A methionine on a strand of the Deinococcus cold-shock protein anchors this site, lying just ahead of a glycine-rich loop and among hydrophobic side chains from other strands. The binder is a nanobody (VHH) of 121 residues. Every structure and outcome here comes from computational prediction of the binding interface, and none is measured.

Target sequence: MTDPQRVTAHFGEDLGGASLPGSITAMEGRGGVLRVALTPPTDGPQPSTGSECELEMHDGGRFRFVVTELLPESAEYRMKLLGKG

Starting nanobody: EVQLVESGGGLVQPGGSLRLSCAASGFTYDVIFMAWYRQAPGKGRELVAGIIGEGVPLYADSVKGRFTISRDNAKNTLYLQMNSLRPEDTAVYYCAALEYDAGAGKVYEHWGQGTLVTVSS

Here is the predicted structure of the unmutated complex.
Amino acid sequence: MTDPQRVTAHFGEDLGGASLPGSITAMEGRGGVLRVALTPPTDGPQPSTGSECELEMHDGGRFRFVVTELLPESAEYRMKLLGKG
Amino acid sequence: EVQLVESGGGLVQPGGSLRLSCAASGFTYDVIFMAWYRQAPGKGRELVAGIIGEGVPLYADSVKGRFTISRDNAKNTLYLQMNSLRPEDTAVYYCAALEYDAGAGKVYEHWGQGTLVTVSS
């Protein structure tokens, strides 16, 4: 498994400011769309369609994304790039 | 006006290599994503490899270990080194870029015209 695909997703107040570790499992569709597997939150709400986060890349770079689709069978989320963090 | 111009496609035997180039010009805003997509006959356009920000490369599973994406910021050029080519890599390869307009909070999408790669005996 390639380390550059490891991320941490930093969510806003609607998810209690949760930071969820995960990995990019695919790049899909039109530009800037990622499929991301995230560790489920221990307690509290899970990300949903419309949730925004900053993905912190392995090298520390941060980019804003929005969840566009839930893929619950694999604990993955489809996310679209919105800009820089 | 943004222009993305692909080159380097051609006919190659299985197991061979090709290097694609995308010469980019005309950006007004920060380029936050550059990528190669491909479209095989009768199929949808799929992402091959991309760079988020200044060099976090990401790859489709089908090309990991065989393809390498890179970017030369001084020449404003995106590259795709394709090694160990297979017939299923046959496609038109497209360069794409996303600009981020921080003032407007908007992302603008740009595409090249494509370059044909044919992998056949």

Numbering is sequential along each chain and follows no antibody scheme. In the starting model the methionine, target Met27, meets binder Phe33, Leu47 and Leu58. Binder Ile52 rests on target Leu34, Met57 and Phe63, and binder Ile32 on target Leu81, Gly83 and Lys84. Salt bridges join binder Asp30 to target Lys84 and binder Glu109 to target Arg30. Each trial is made on, and compared with, the best design so far, called the working design.

## Trial 1: Asp30Tyr/Ile52Gln/Val56Lys

If we introduce Asp30Tyr/Ile52Gln/Val56Lys, the prediction is much looser binding. The variant cannot be placed reliably on the target, so only the old contacts offer clues. Tyrosine lacks the charge that pairs binder Asp30 with target Lys84, while glutamine and lysine put polar groups where binder Ile52 and Val56 cover target Met57. Any of these could contribute.

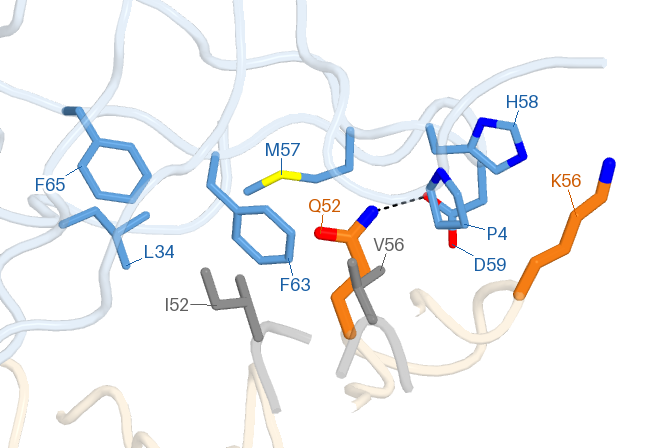
Binder edits Ile52Gln/Val56Lys, with old side chains in gray, new ones in orange, and target residues including Leu34, Met57 and Phe63 in blue. Dashes in these pictures mark polar contacts in a single prediction; a bond that most other predictions lack is treated as absent in the text.

## Trial 2: Gly50Thr/Ile52Phe/Leu58Thr

With Gly50Thr/Ile52Phe/Leu58Thr, the nanobody is expected to bind worse. All three positions lie in CDR2, where Gly50 grazes target Met27 and Leu58 lies against target Gln5, Ile24 and Met27. No dependable structure emerges. Added bulk at binder positions 50 and 52 may crowd this surface, or the smaller, polar Thr58 may cover it less well.

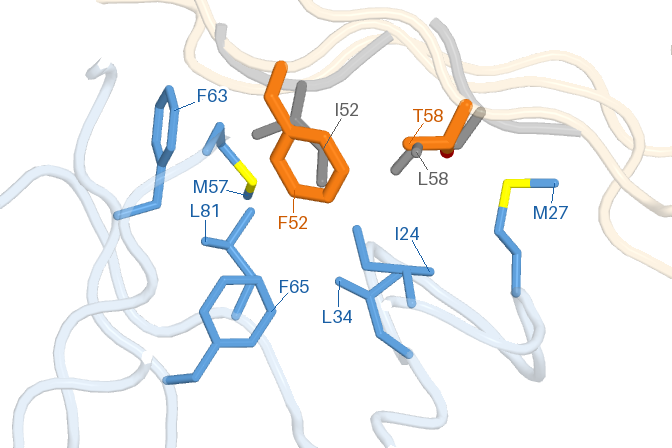
Binder edits Ile52Phe/Leu58Thr beside target Ile24, Met27, Leu34 and Phe63.

## Trial 3: Ile32Leu/Ile52Met/Leu98Tyr

The Ile32Leu/Ile52Met/Leu98Tyr form is predicted to grip the target less tightly. It alters both interface isoleucines along with CDR3 Leu98, which sits against target Gly31. The new contacts are uncertain, but the replacements are largely hydrophobic, which suggests that shape matters as well as greasiness.

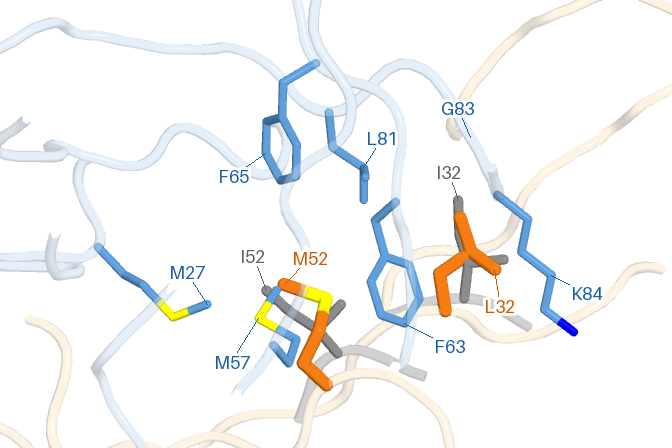
Binder edits Ile32Leu/Ile52Met with target Met57, Phe63, Leu81 and Lys84.

## Trial 4: Ile32Leu

Ile32Leu alone gives a loss in computed affinity. Leucine has the same atoms as isoleucine but branches one carbon farther from the backbone. The model settles on no clear binding arrangement, so it is only an inference that isoleucine's branching better suits target Leu81, Gly83 and Lys84.

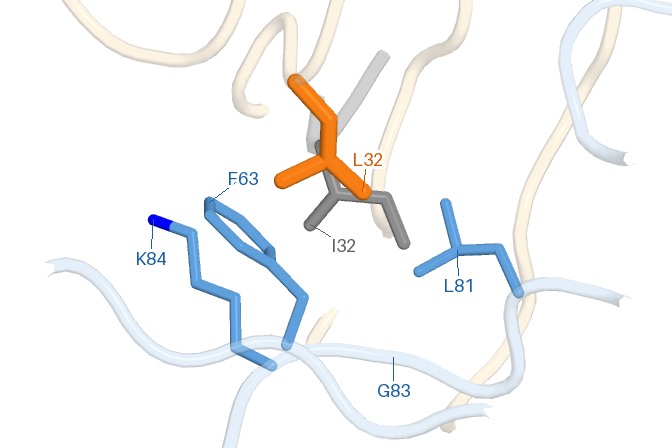
Binder edit Ile32Leu with target Phe63, Leu81, Gly83 and Lys84.

## Trial 5: Gly53Asp

If we introduce Gly53Asp, we see much looser predicted binding. Binder Gly53, in CDR2, only brushes target Phe63, and the aspartate variant has no trustworthy placement. There may be little room for a side chain here, or the loop may need a backbone shape that glycine adopts most easily.

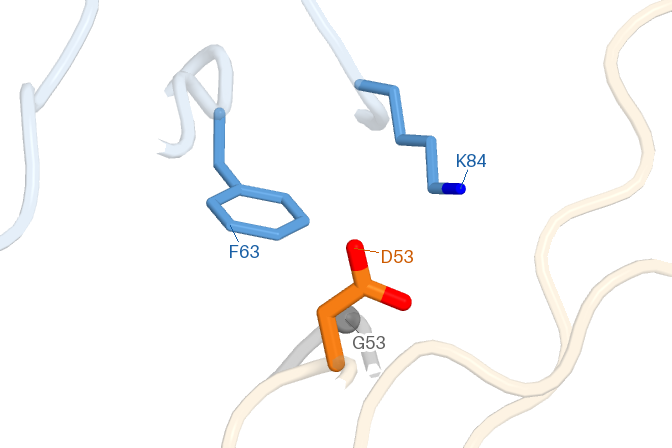
Binder edit Gly53Asp next to target Phe63 and Lys84.

## Trial 6: Asp30Pro/Phe33Tyr/Glu109Asp

If Asp30Pro/Phe33Tyr/Glu109Asp is made, the nanobody is expected to bind far worse. Both salt bridges are at risk: proline removes the partner of target Lys84, and aspartate shortens the reach toward target Arg30. Tyrosine adds a hydroxyl to the ring that lies on target Met27, Gly31 and Gly32. The resulting complex is uncertain, and these effects cannot be separated.

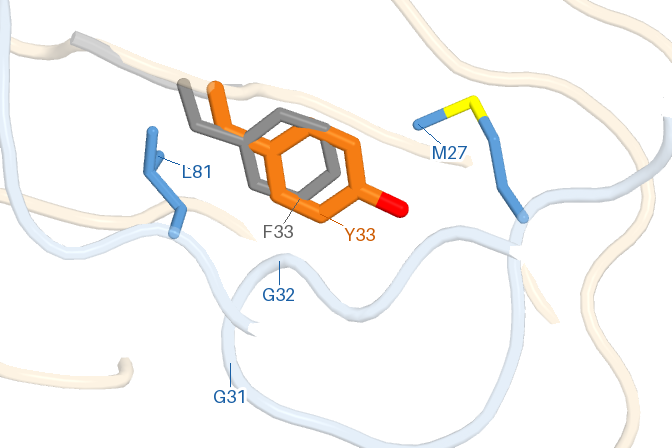
Binder edit Phe33Tyr with target Met27, Gly31, Gly32 and Leu81.

## Trial 7: Ile32Pro

The Ile32Pro form has a far weaker predicted grip. No reliable geometry is available for it. Proline restricts the backbone and lacks an amide hydrogen, so it plausibly distorts CDR1 while also giving up isoleucine's reach toward target Leu81, Gly83 and Lys84.

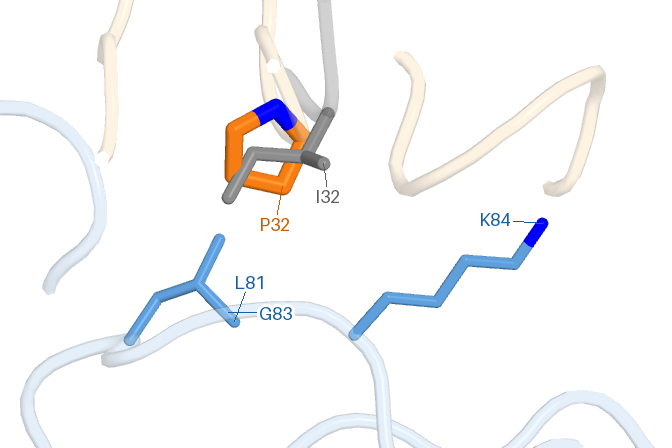
Binder edit Ile32Pro beside target Leu81, Gly83 and Lys84.

## Trial 8: Leu58Ile

Variant Leu58Ile shows a loss in predicted affinity. Here the branch moves closer to the backbone, in a side chain that spans target Gln5, Ile24 and Met27. Where the isoleucine would sit is unresolved, but leucine's shape seems the better match for this surface. The starting nanobody is still the working design.

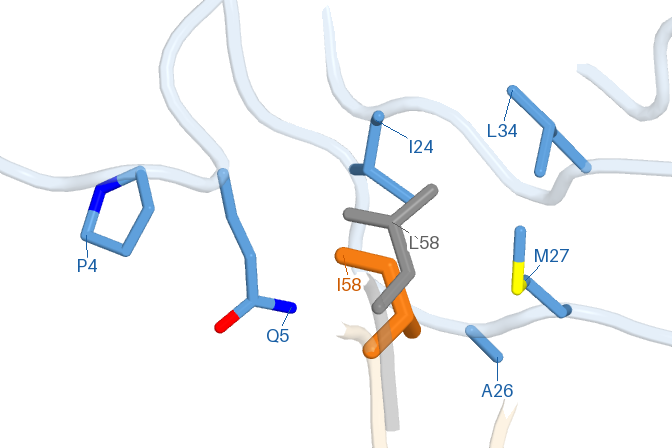
Binder edit Leu58Ile with target Gln5, Ile24 and Met27.

## Trial 9: Gly55Ile

If we introduce Gly55Ile, the prediction is much tighter binding. Binder Gly55, in CDR2, has no consistent contact with the target, whereas isoleucine reaches target Pro4, Met57, His58 and Asp59. Its neighbors gain too: binder Pro57 now meets target Ile24 and Met27, and binder Leu58 meets target Thr25.

The likely explanation is that the new side chain covers unused surface and helps the rest of the loop settle against the target. Replacing glycine may also make the loop less floppy. Gly55Ile enters the working design.

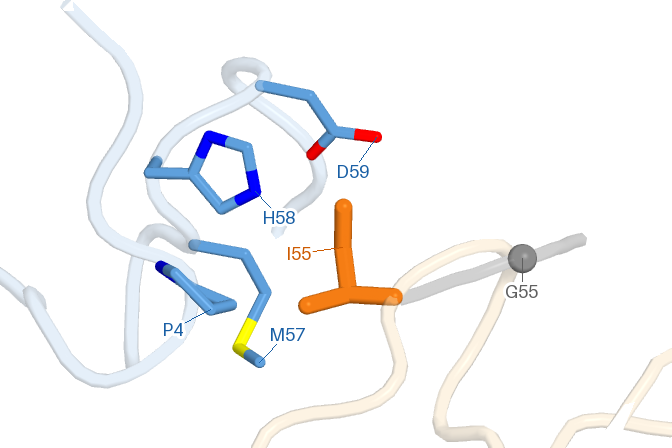
Binder edit Gly55Ile with target Pro4, Met57, His58 and Asp59.

## Trial 10: Ile32Leu

If Ile32Leu is made on this new background, the nanobody is expected to bind worse. In the working design, binder Ile32 touches target Phe63 as well as Leu81, Gly83 and Lys84. Leucine keeps the others but loses Phe63. This suggests that isoleucine's shape lets it bridge the aromatic ring and the target's last strand.

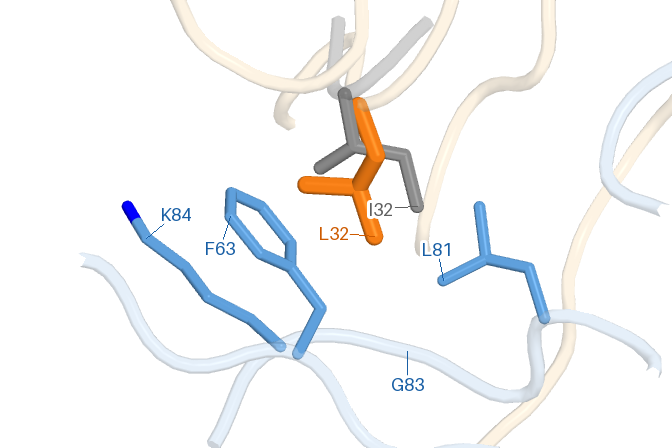
Binder edit Ile32Leu among target Phe63, Leu81, Gly83 and Lys84.

## Trial 11: Val107Thr

The Val107Thr form is predicted to grip the target more tightly. Binder Val107, in CDR3, leans on target Leu82, while threonine, with a hydroxyl in place of a methyl, hardly reaches it. Elsewhere, binder Phe33 gains contact with target Gly32 and binder Trp111 with target Arg30, and binder Tyr37 loses its hydrogen bond to the backbone of target Gly31.

The local contact does not explain the gain, which may come from a small shift around the target's glycine-rich loop. Val107Thr is carried forward with Gly55Ile.

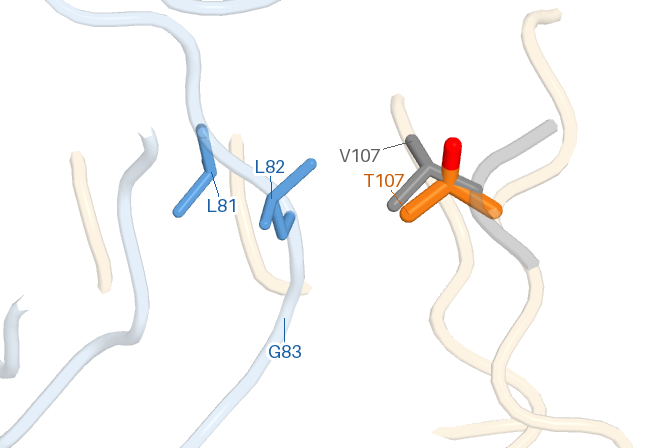
Binder edit Val107Thr beside target Leu81, Leu82 and Gly83.

## Trial 12: Ile32Leu

Ile32Leu, with Thr107 now in place, gives a large loss in computed affinity. Leucine again stays on target Leu81, Gly83 and Lys84 and lets go of Phe63. This time binder Asp30 also loses its packing against target Lys84, so the disturbance appears to spread along CDR1.

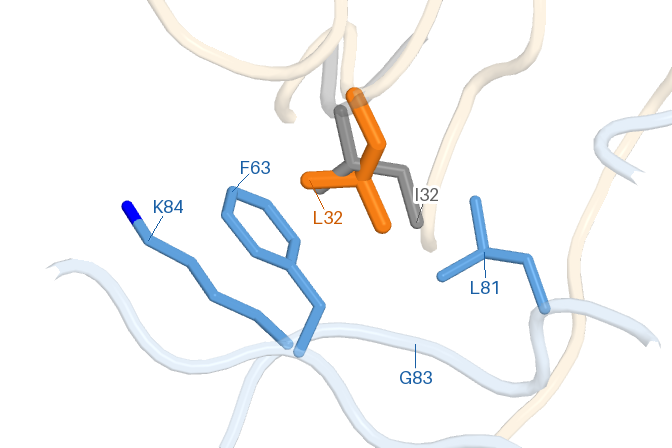
Binder edit Ile32Leu near target Phe63, Leu81, Gly83 and Lys84.

## Trial 13: Ile32Leu/Gly53Asp/Leu98Tyr

If we introduce Ile32Leu/Gly53Asp/Leu98Tyr, we see much looser modelled binding. New interactions do form. Binder Asp53 lies against target Phe63 and makes a salt bridge with target Lys84, and binder Tyr98 hydrogen-bonds to the backbone of target Gly29 while resting on Gly31 and Gly32.

However, binder Leu32 keeps only target Leu81, a residue that binder position 98 no longer touches. Binder Asp30 loses its packing on target Lys84, and binder Ile55 comes away from target Pro4 and Met57. The added polar bonds apparently do not repay the lost packing.

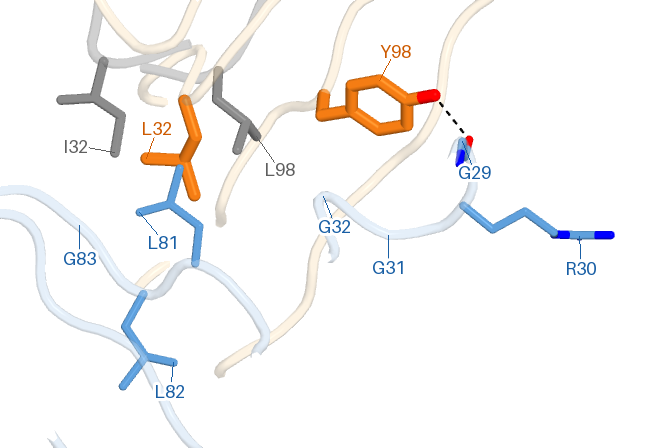
Binder edits Ile32Leu/Leu98Tyr with target Gly29, Gly31, Gly32 and Leu81.

## Trial 14: Leu98Tyr

With Leu98Tyr alone, the nanobody is expected to bind far worse. Binder Leu98 fits against target Gly31 and Leu81, and a long, rigid phenol may be too large for that space. That reading is tentative, since the model cannot position this variant with confidence.

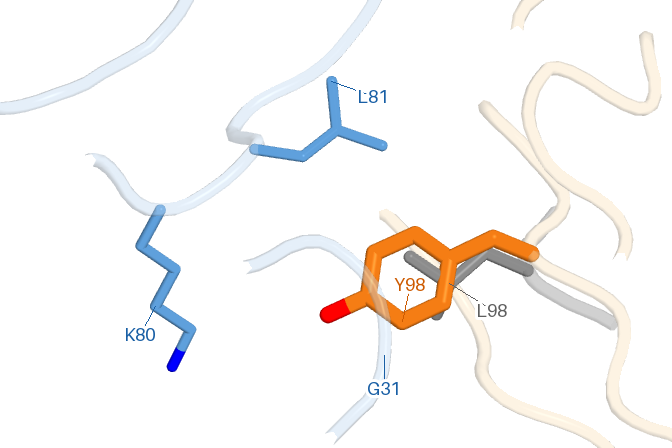
Binder edit Leu98Tyr beside target Gly31, Lys80 and Leu81.

## Trial 15: Phe33His/Ile55Trp/Pro57Met

The Phe33His/Ile55Trp/Pro57Met form has a tighter predicted grip. Binder His33 keeps phenylalanine's contacts with target Met27, Gly31 and Gly32 and adds a hydrogen bond to the Gly32 backbone. Glycines leave their backbone accessible, which suits a flat ring bearing polar nitrogens.

In CDR2, Trp55 gives up isoleucine's packing on target Pro4, Met57 and His58, but stays on Asp59 and forms a backbone hydrogen bond with His58. Binder Met57 trades proline's contacts with target Ile24 and Met27 for a backbone hydrogen bond to target Gln5, possibly through the amide hydrogen that proline lacks.

Elsewhere, binder Leu47 gains target Glu28 and binder Val56 gains target Met57. Packing is lost between binder Asp30 and target Lys84, and between binder Leu58 and target Thr25 and Ala26. No single edit can be credited from this trial, and all three join the working design.

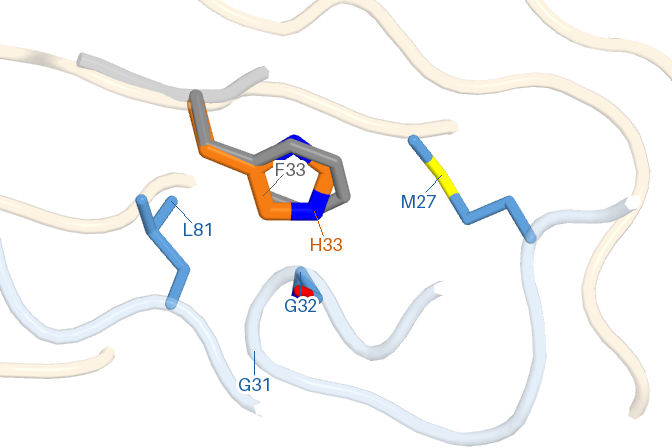
Binder edit Phe33His with target Met27, Gly31, Gly32 and Leu81.

## Trial 16: His33Leu

Variant His33Leu shows a loss in predicted affinity. Leucine still touches target Met27 and Gly31, but both the packing and the hydrogen bond at target Gly32 disappear, and binder Leu47 parts from target Glu28. This supports a role for histidine's polar ring, though it does not separate ring shape from hydrogen bonding. His33 stays.

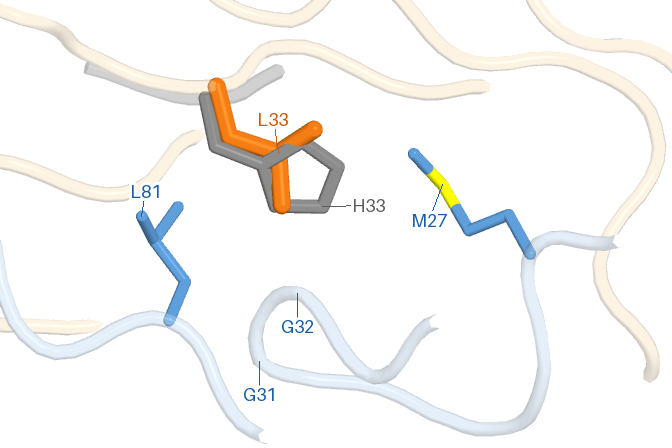
Binder edit His33Leu near target Met27, Gly31, Gly32 and Leu81.

## Trial 17: Gly53Met

If we introduce Gly53Met, the prediction is much looser binding. Glycine's light touch on target Phe63 gives way to a complex too uncertain to interpret. Since hydrophobic methionine and charged aspartate both fare poorly, limited space or backbone geometry is a likelier cause than charge.

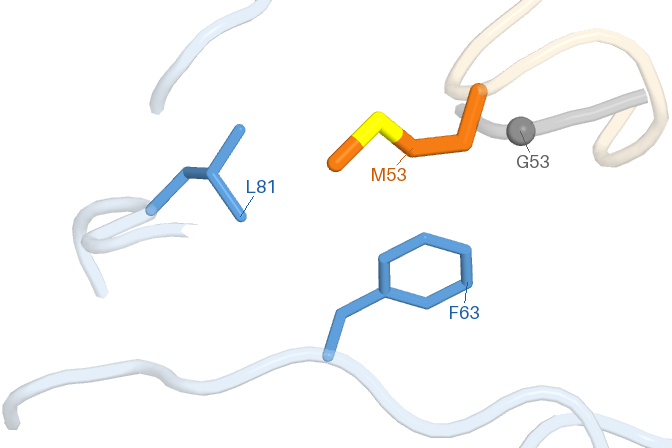
Binder edit Gly53Met next to target Phe63 and Leu81.

## The resulting design

The best design overall is that of trial 15, which differs from the start by Phe33His/Gly55Trp/Pro57Met/Val107Thr. It is predicted to bind far better than the starting nanobody, and its interface is modelled with confidence.

Final sequence: EVQLVESGGGLVQPGGSLRLSCAASGFTYDVIHMAWYRQAPGKGRELVAGIIGEWVMLYADSVKGRFTISRDNAKNTLYLQMNSLRPEDTAVYYCAALEYDAGAGKTYEHWGQGTLVTVSS

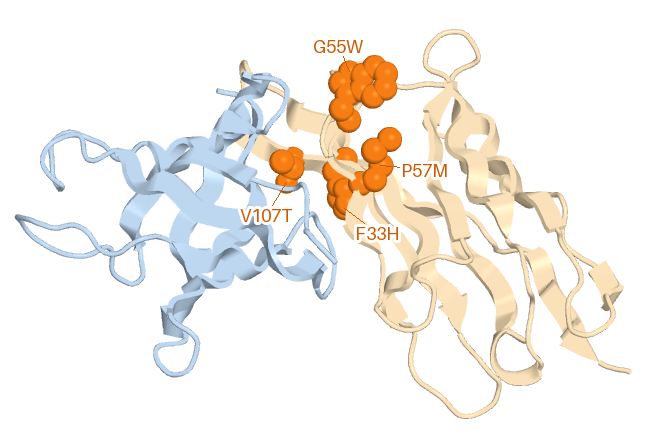
The whole final complex, with the target in pale blue, the binder in pale orange and the side chains that differ from the start as orange spheres.

## What this target wants from a binder

The predictions favor a closely fitted hydrophobic center. Binder Ile32 links target Phe63 to Leu81, Gly83 and Lys84. Binder Leu58 covers target Gln5, Ile24 and Met27, and binder Leu98 meets target Gly31 and Leu81. Binder Ile52 lies on target Met27, Leu34 and Phe63 and looks worth keeping, although it is only ever changed alongside other positions.

Around that center, they favor hydrogen bonds to the target's exposed loop backbone, from binder His33 to target Gly32 and from binder Tyr37 to target Gly29. The best design also retains acidic Asp30 and Glu109 opposite target Lys84 and Arg30, though neither is tested alone. Binder position 55 does better with a substantial side chain reaching target His58 and Asp59, whether isoleucine or, together with binder His33 and Met57, tryptophan. Threonine is preferred to valine at binder position 107, for reasons the contacts leave open.

The predictions disfavor leucine or proline at binder position 32, leucine at 33, isoleucine at 58, tyrosine at 98, and either replacement tried for Gly53. Where packing is already established, even a swap between isomers can cost predicted affinity, and a new salt bridge or hydrogen bond may not make up for disturbing it.